The target was a NUDIX hydrolase from Burkholderia, possibly a single domain of the full protein, and the binder was a 66-residue helical miniprotein.

Target sequence: MSRPDPSDFPVRAVPLAPLTKERATIVCHRNGRVLLVARRQALRWTLPGGMIRRGESALDAAHRELQEETGLVGLDLAYFFYVDGSAKRHHVFVAKLPPAKHARAGREIALCRWVRLDAVSHWPTSAPTQRIARQIATLCEQHVGACVALSSLRASR

Starting binder sequence: MKKEDKELIRSMIKEVVKEYGLDLKDEEDYIRVFNHVFALFWLMFPDVDPGELEKEVIKEADKMKQ

Folding the sequences together gives this model.
Amino acid sequence: MSRPDPSDFPVRAVPLAPLTKERATIVCHRNGRVLLVARRQALRWTLPGGMIRRGESALDAAHRELQEETGLVGLDLAYFFYVDGSAKRHHVFVAKLPPAKHARAGREIALCRWVRLDAVSHWPTSAPTQRIARQIATLCEQHVGACVALSSLRASR
Amino acid sequence: MKKEDKELIRSMIKEVVKEYGLDLKDEEDYIRVFNHVFALFWLMFPDVDPGELEKEVIKEADKMKQ
């Protein structure tokens, strides 16, 4: 069964906010860390991502933004959820970075950094990135007992 | 996949369906549940084989659909 395109999801009930633009945002993870990027002259770190172009699926936008901002190509992406900001909807994808691939700062990106997911709130991150990180932490906490048990069983000797 | 993995996936499906009021018999809702559970499990357990994970999430969601 192929993964559906997030653009096929119906819009929630009539929005109370003005025009909503759509963005694709990617949580790249490896070894308990997620990738953050900082644009030149930006005050805050963000998850990789950007605007979905006209005629572009959210999935295609996620792949394009990863390549443009970090040089990463060929990652498998899984749609996770969306969150609404003040004027934008962020479609959130998850990607695992294989051991052989390395992120590199792209043209508009000054720095790339791997940060523990639970430490993201200690970095000066954008409001959407903070919301996404908090939502992920909430989702993980709902299953902490089972998560700990599985991690113990999977730990190598 | 191990018994514990199957149980956790089943629990995740139940929570997503409950939290968002979804109906697994509705095709769009089924896809939303699958995507969310797959992504969450993969994030929490990045070493799982994604092909096996896909099959297991579908299997458990189909059981609950009936």

The site comprised target strands bearing His29, Tyr79, Phe80, Val94 and Lys96, an adjoining helix bearing Ile136, Leu139, Cys140 and His143, and the N-terminal segment. The binder initially laid its second helix across the strands, with its first helix beside target His143. All structures were computed, and every verdict on binding is a prediction from a modelled interface score, not a measurement.

Round 1 introduced p.Met1Thr and p.Asp47Glu, which left the design level with the start. Binder Thr1 only grazed target Arg157, and Glu47 kept the salt bridge that Asp47 had made with target Lys96, suggesting that either acid could serve there. Neither substitution was retained.

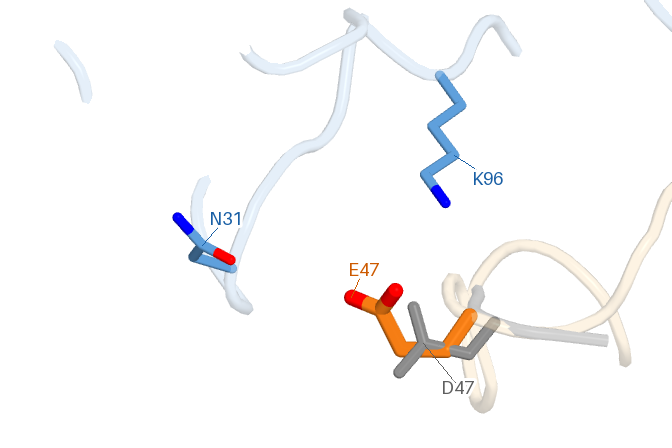
The p.Asp47Glu substitution near target Asn31 and Lys96, with the old side chain in gray, the new in orange and target residues in blue. The close-ups each come from a single predicted structure, whose polar contacts are dashed; the text goes by what most predictions agree on, which may be fewer bonds.

Round 2 combined p.Leu8Val, p.Leu40Ala and p.Met44Gln, and was inferior by the score. Binder Leu8 had rested against target His143, Leu40 against Phe80 and Leu139, and Met44 against Cys140. The variant could not be placed reliably on the target. Shortening two nonpolar side chains and making another polar plausibly eroded the packing, although their separate effects were unknown.

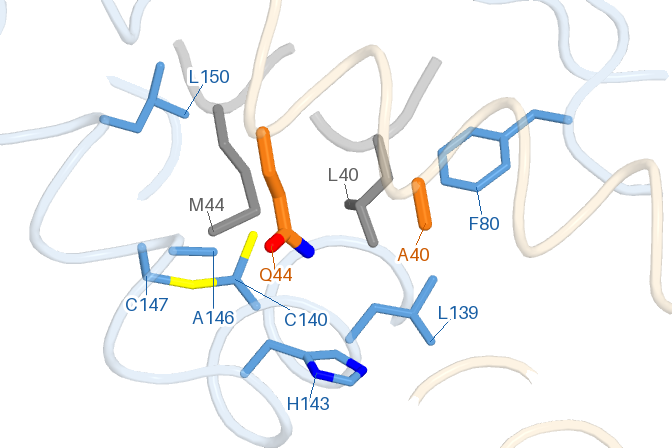
The p.Met44Gln and p.Leu40Ala substitutions, with target residues including Phe80, Leu139 and Cys140.

In round 3, p.Ala39Asn also proved inferior to the start. Binder Ala39, in the second helix, had fitted against target Phe80 and Val94, whereas asparagine yielded no dependable binding arrangement. A larger, polar amide probably found neither room nor hydrogen-bonding partners on that nonpolar surface.

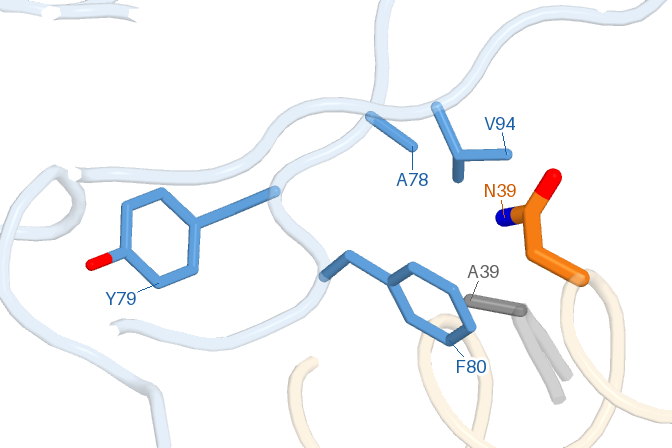
The p.Ala39Asn substitution beside target Ala78, Tyr79, Phe80 and Val94.

Round 4 tested p.Leu40Met alone, and the score judged it inferior. The binder's position became uncertain even though methionine is hydrophobic. Target Phe80 and Leu139 may have favored the branched shape of leucine over a flexible, linear chain.

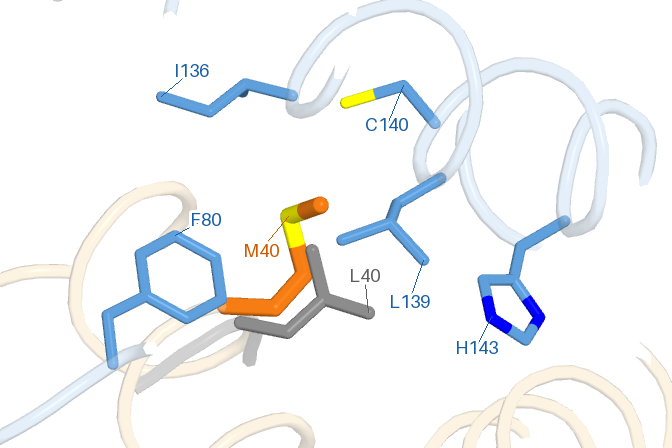
The p.Leu40Met substitution amid target Phe80, Ile136, Leu139, Cys140 and His143.

With p.Leu43Phe, round 5 was superior by the score and became the best design so far. Binder Leu43, late in the second helix, had touched target His29, Val94 and Ile136. Phenylalanine kept these contacts, reached Val34, Leu117 and Cys140, and gained a backbone hydrogen bond with His29. The ring appeared to fill a largely hydrophobic pocket more completely. The binder shifted, sacrificing its Ile31 contact with target Phe9 and its His36 hydrogen bond to the Phe80 backbone.

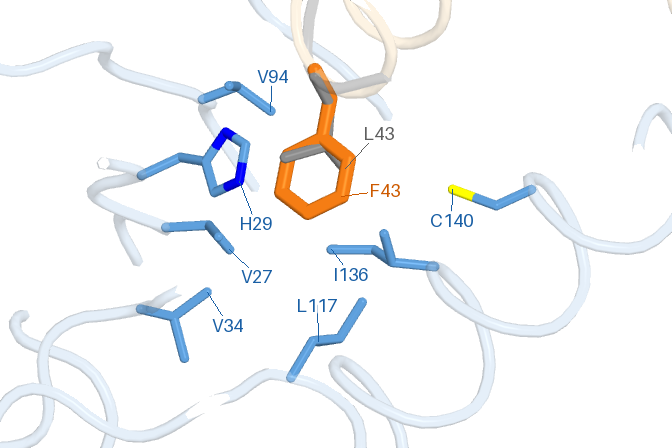
The p.Leu43Phe substitution among target residues including His29, Val94, Leu117, Ile136 and Cys140.

Round 6 brought together p.Ala39Leu, p.Leu40Tyr and p.Phe45Ile, giving a markedly inferior design with no trustworthy placement. Binder residues 39 and 40 had both lain against target Phe80, so enlarging them may have crowded it. Meanwhile, the loop residue Phe45 lost the ring that had met target Cys147, Leu150 and Arg154. No single substitution could be blamed.

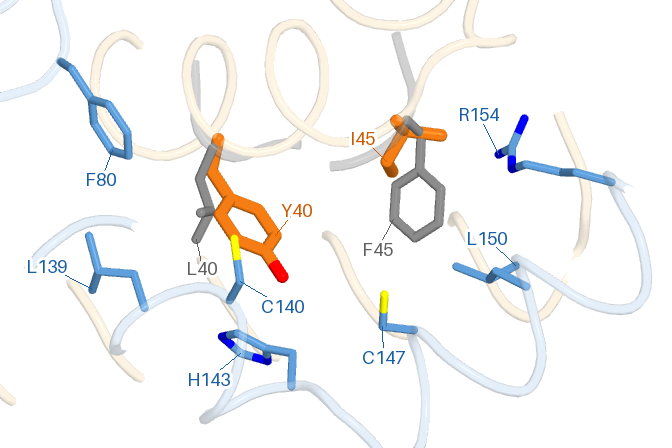
The p.Leu40Tyr and p.Phe45Ile substitutions overlaid on the earlier pose, with target residues including Phe80, Leu139, Cys147 and Leu150.

Round 7 made the substitution p.Glu28Asp, which was superior to the best design so far and was kept. Binder Glu28, in the second helix, had lacked a stable partner, but aspartate packed against target Arg12 and formed a salt bridge with it. The shorter acid may have presented its charge more suitably. As the binder moved, its Lys2 also left the like-charged target Arg157, and its Phe45 parted from Arg154.

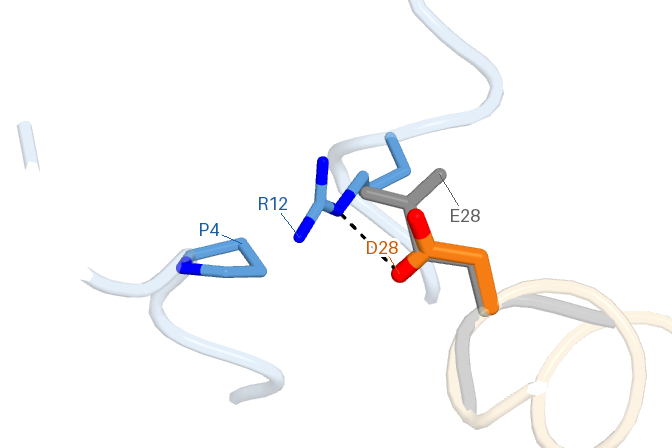
The p.Glu28Asp substitution near target Pro4 and Arg12, with the old binder overlaid on the new pose.

In round 8, p.Asn35His, p.Pro50Lys and p.Glu54Asp together produced a superior score, and all were carried forward. Binder His35 preserved the asparagine's contact with target Tyr79 and added Phe9. In the third helix, Lys50 formed a salt bridge with target Asp76 where proline had made no lasting contact, while residue 54 remained unengaged. The binder moved again, losing the Phe43 backbone hydrogen bond. The new ring contact and charge pair were both plausible contributors, but neither was isolated.

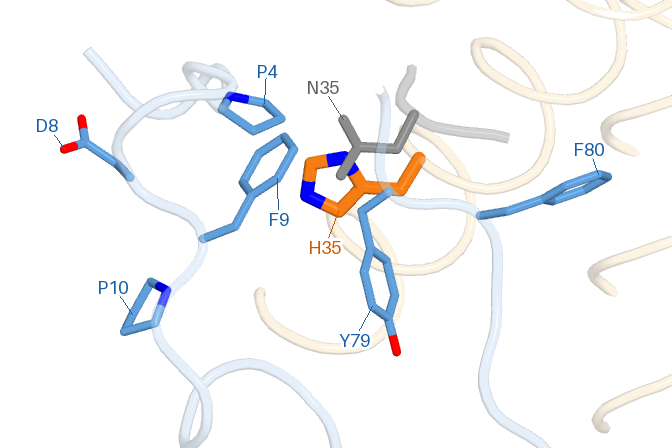
The p.Asn35His substitution with target residues including Phe9, Pro10 and Tyr79.

Round 9 paired p.Glu15Pro with p.Tyr20Val and was inferior to the best design so far. In the binder's first helix, Glu15 had touched target His143 and Tyr20 had hydrogen-bonded to Gln135. Both interactions disappeared, although Ser11 gained a hydrogen bond to His143 in the shifted complex. Valine has no hydroxyl and proline tends to disrupt helices, so either could have been responsible.

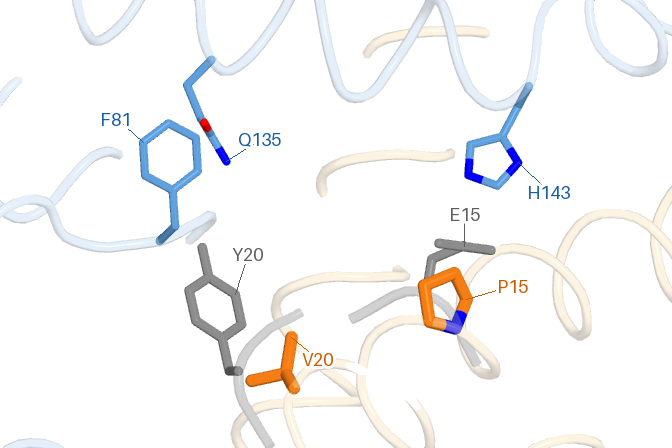
The p.Tyr20Val and p.Glu15Pro substitutions near target Phe81, Gln135 and His143.

The round 10 variant, carrying p.Leu8Phe, p.Phe34Ile and p.Phe43Ala, was far inferior by the score. Its placement was unresolved. Binder Leu8 had contacted target His143, Phe34 had had no consistent partner, and Phe43 had nestled among His29, Leu117, Ile136 and Cys140. Emptying that pocket was a likely cause, though the accompanying substitutions prevented firm attribution.

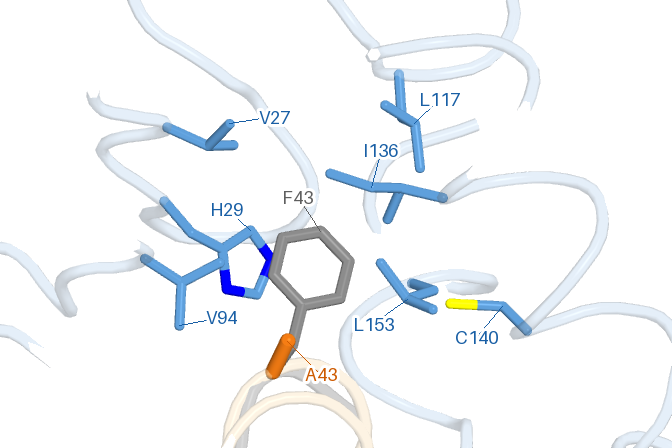
The p.Phe43Ala substitution overlaid on the earlier pose, with target residues including His29, Leu117, Ile136 and Cys140.

Round 11 introduced p.Glu4Gly and p.Glu19Gln, and the resulting design was superior, so both were adopted. Binder residue 4, in the N-terminal loop, made no persistent contact before or after, and the previously unengaged residue 19 now merely brushed target Gln135 and Leu139. Binder Ile31 regained target Phe9, while Phe45 lost Cys147. These modest changes did not clearly explain the gain.

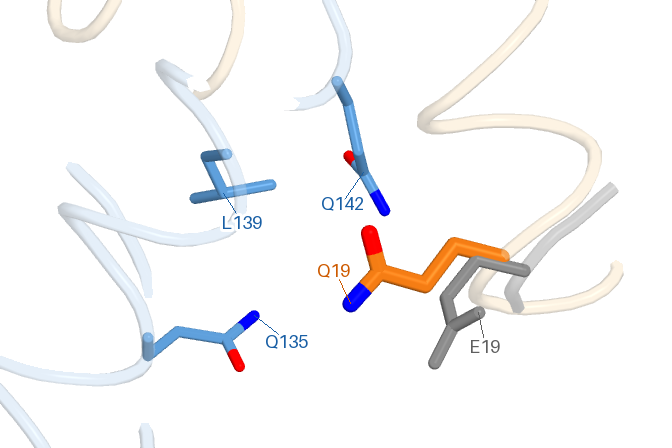
The p.Glu19Gln substitution beside target Gln135, Leu139 and Gln142.

In round 12, p.Phe34Leu was essentially tied with the best design so far and was not kept. Binder Phe34, by then resting on target Pro6 and Ser7, gave way to a leucine touching Arg3, and binder Ile31 and His35 gained contacts nearby. The target's N-terminal segment seemed to accept alternative packing arrangements.

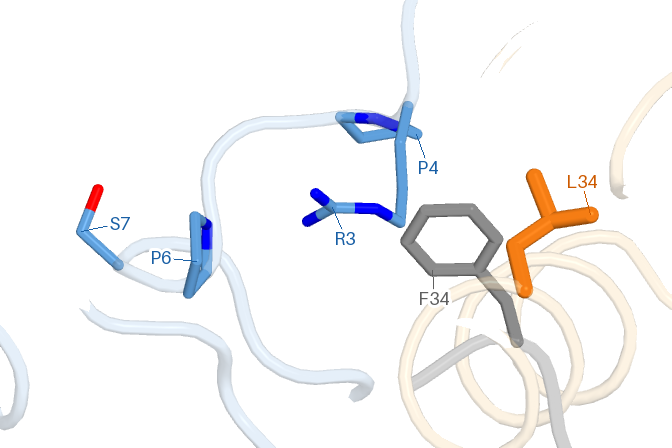
The p.Phe34Leu substitution beside target Arg3, Pro4, Pro6 and Ser7.

Round 13 tested p.His36Phe, which the score rated greatly inferior. Phenylalanine retained the histidine's contacts with target Phe80 and Leu139 and added Phe9 and Val11. However, the binder shifted and, despite other new contacts, its Leu8, Ile31 and Trp42 lost target His143, Phe9 and Ala95, respectively. The larger, nonpolar ring may have gained local packing at the expense of the overall fit.

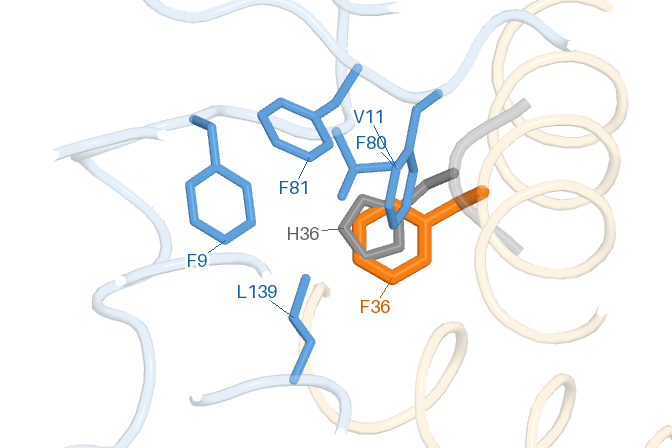
The p.His36Phe substitution among target Phe9, Val11, Phe80, Phe81 and Leu139.

For round 14, p.His35Ser accompanied p.Phe43Thr, and the pair was strongly inferior. No credible complex emerged once the binder lost the ring against target Tyr79 and the ring in the pocket lined by Val94, Leu117 and Ile136. As in round 10, the result was consistent with a need for bulk at position 43 without isolating it.

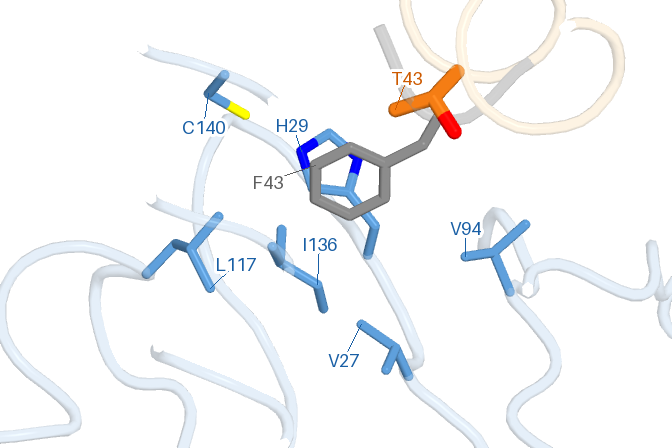
The p.Phe43Thr substitution with target residues including His29, Val94, Leu117 and Ile136.

Round 15 applied p.Glu15Thr, which was superior by the score and became the best design so far. Binder Glu15 had by now only skimmed target His143, whereas threonine packed against it. A compact side chain that, unlike proline, keeps its backbone amide hydrogen may have suited this helical position. The gain came despite binder Lys65 approaching the like-charged target Arg3.

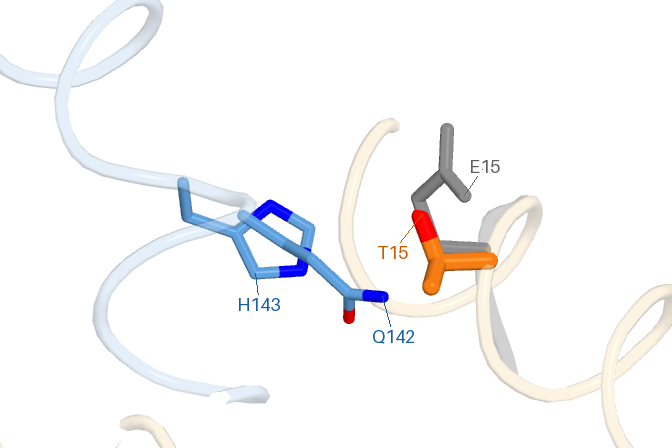
The p.Glu15Thr substitution beside target Gln142 and His143.

In round 16, p.Met12Thr was substantially inferior and was discarded. Threonine still touched target His143, as binder Met12 had, but the binder moved. Its Leu8 and Ser11 lost His143 and its Tyr30 lost target Pro6, losses that new backbone hydrogen bonds to Lys96 apparently did not offset. The long methionine may have held the first helix in place for its neighbors.

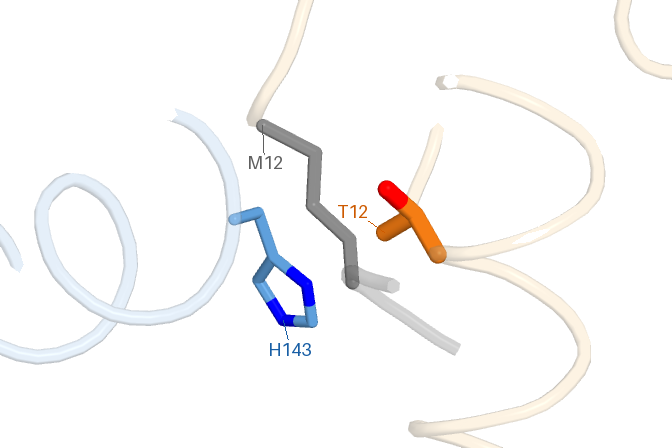
The p.Met12Thr substitution beside target His143.

The round 15 design was therefore the best overall, far superior to the start by the score, with a confidently predicted interface. It carried p.Glu4Gly, p.Glu15Thr, p.Glu19Gln, p.Glu28Asp, p.Asn35His, p.Leu43Phe, p.Pro50Lys and p.Glu54Asp.

Final binder sequence: MKKGDKELIRSMIKTVVKQYGLDLKDEDDYIRVFHHVFALFWFMFPDVDKGELDKEVIKEADKMKQ

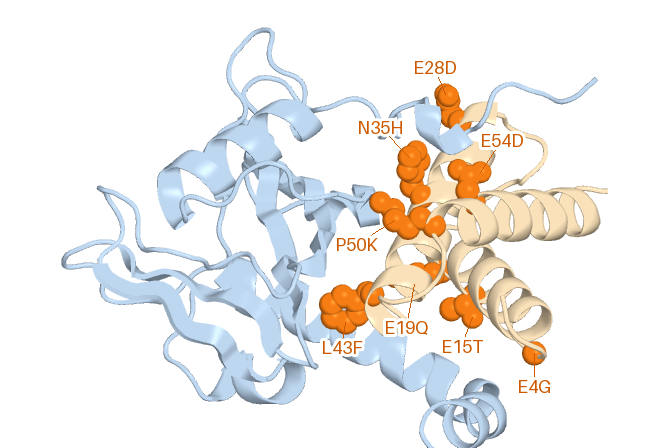
The whole final complex, with the target in pale blue, the binder in pale orange and side chains differing from the start as orange spheres.

Overall, the predictions favored a closely fitted second helix, with a large aromatic residue at binder position 43 in the pocket between target His29, Val94, Leu117, Ile136 and Cys140. Against target Phe80, they favored small Ala39, branched Leu40 and His36. Binder Trp42 covered the neighboring strands throughout, though it was never varied. Around target His143, the preferred arrangement included a long Met12 and a compact Thr15, flanked by Leu8 and Ser11. At the margins, the favored designs paired binder Asp28 with target Arg12, an acid at 47 with Lys96, and Lys50 with Asp76, although Lys50 was never tested alone. The predictions argued against asparagine at 39, methionine at 40, phenylalanine at 36 and threonine at 12 and, less conclusively because other substitutions accompanied them, against small residues at 43, proline at 15 and the loss of Tyr20.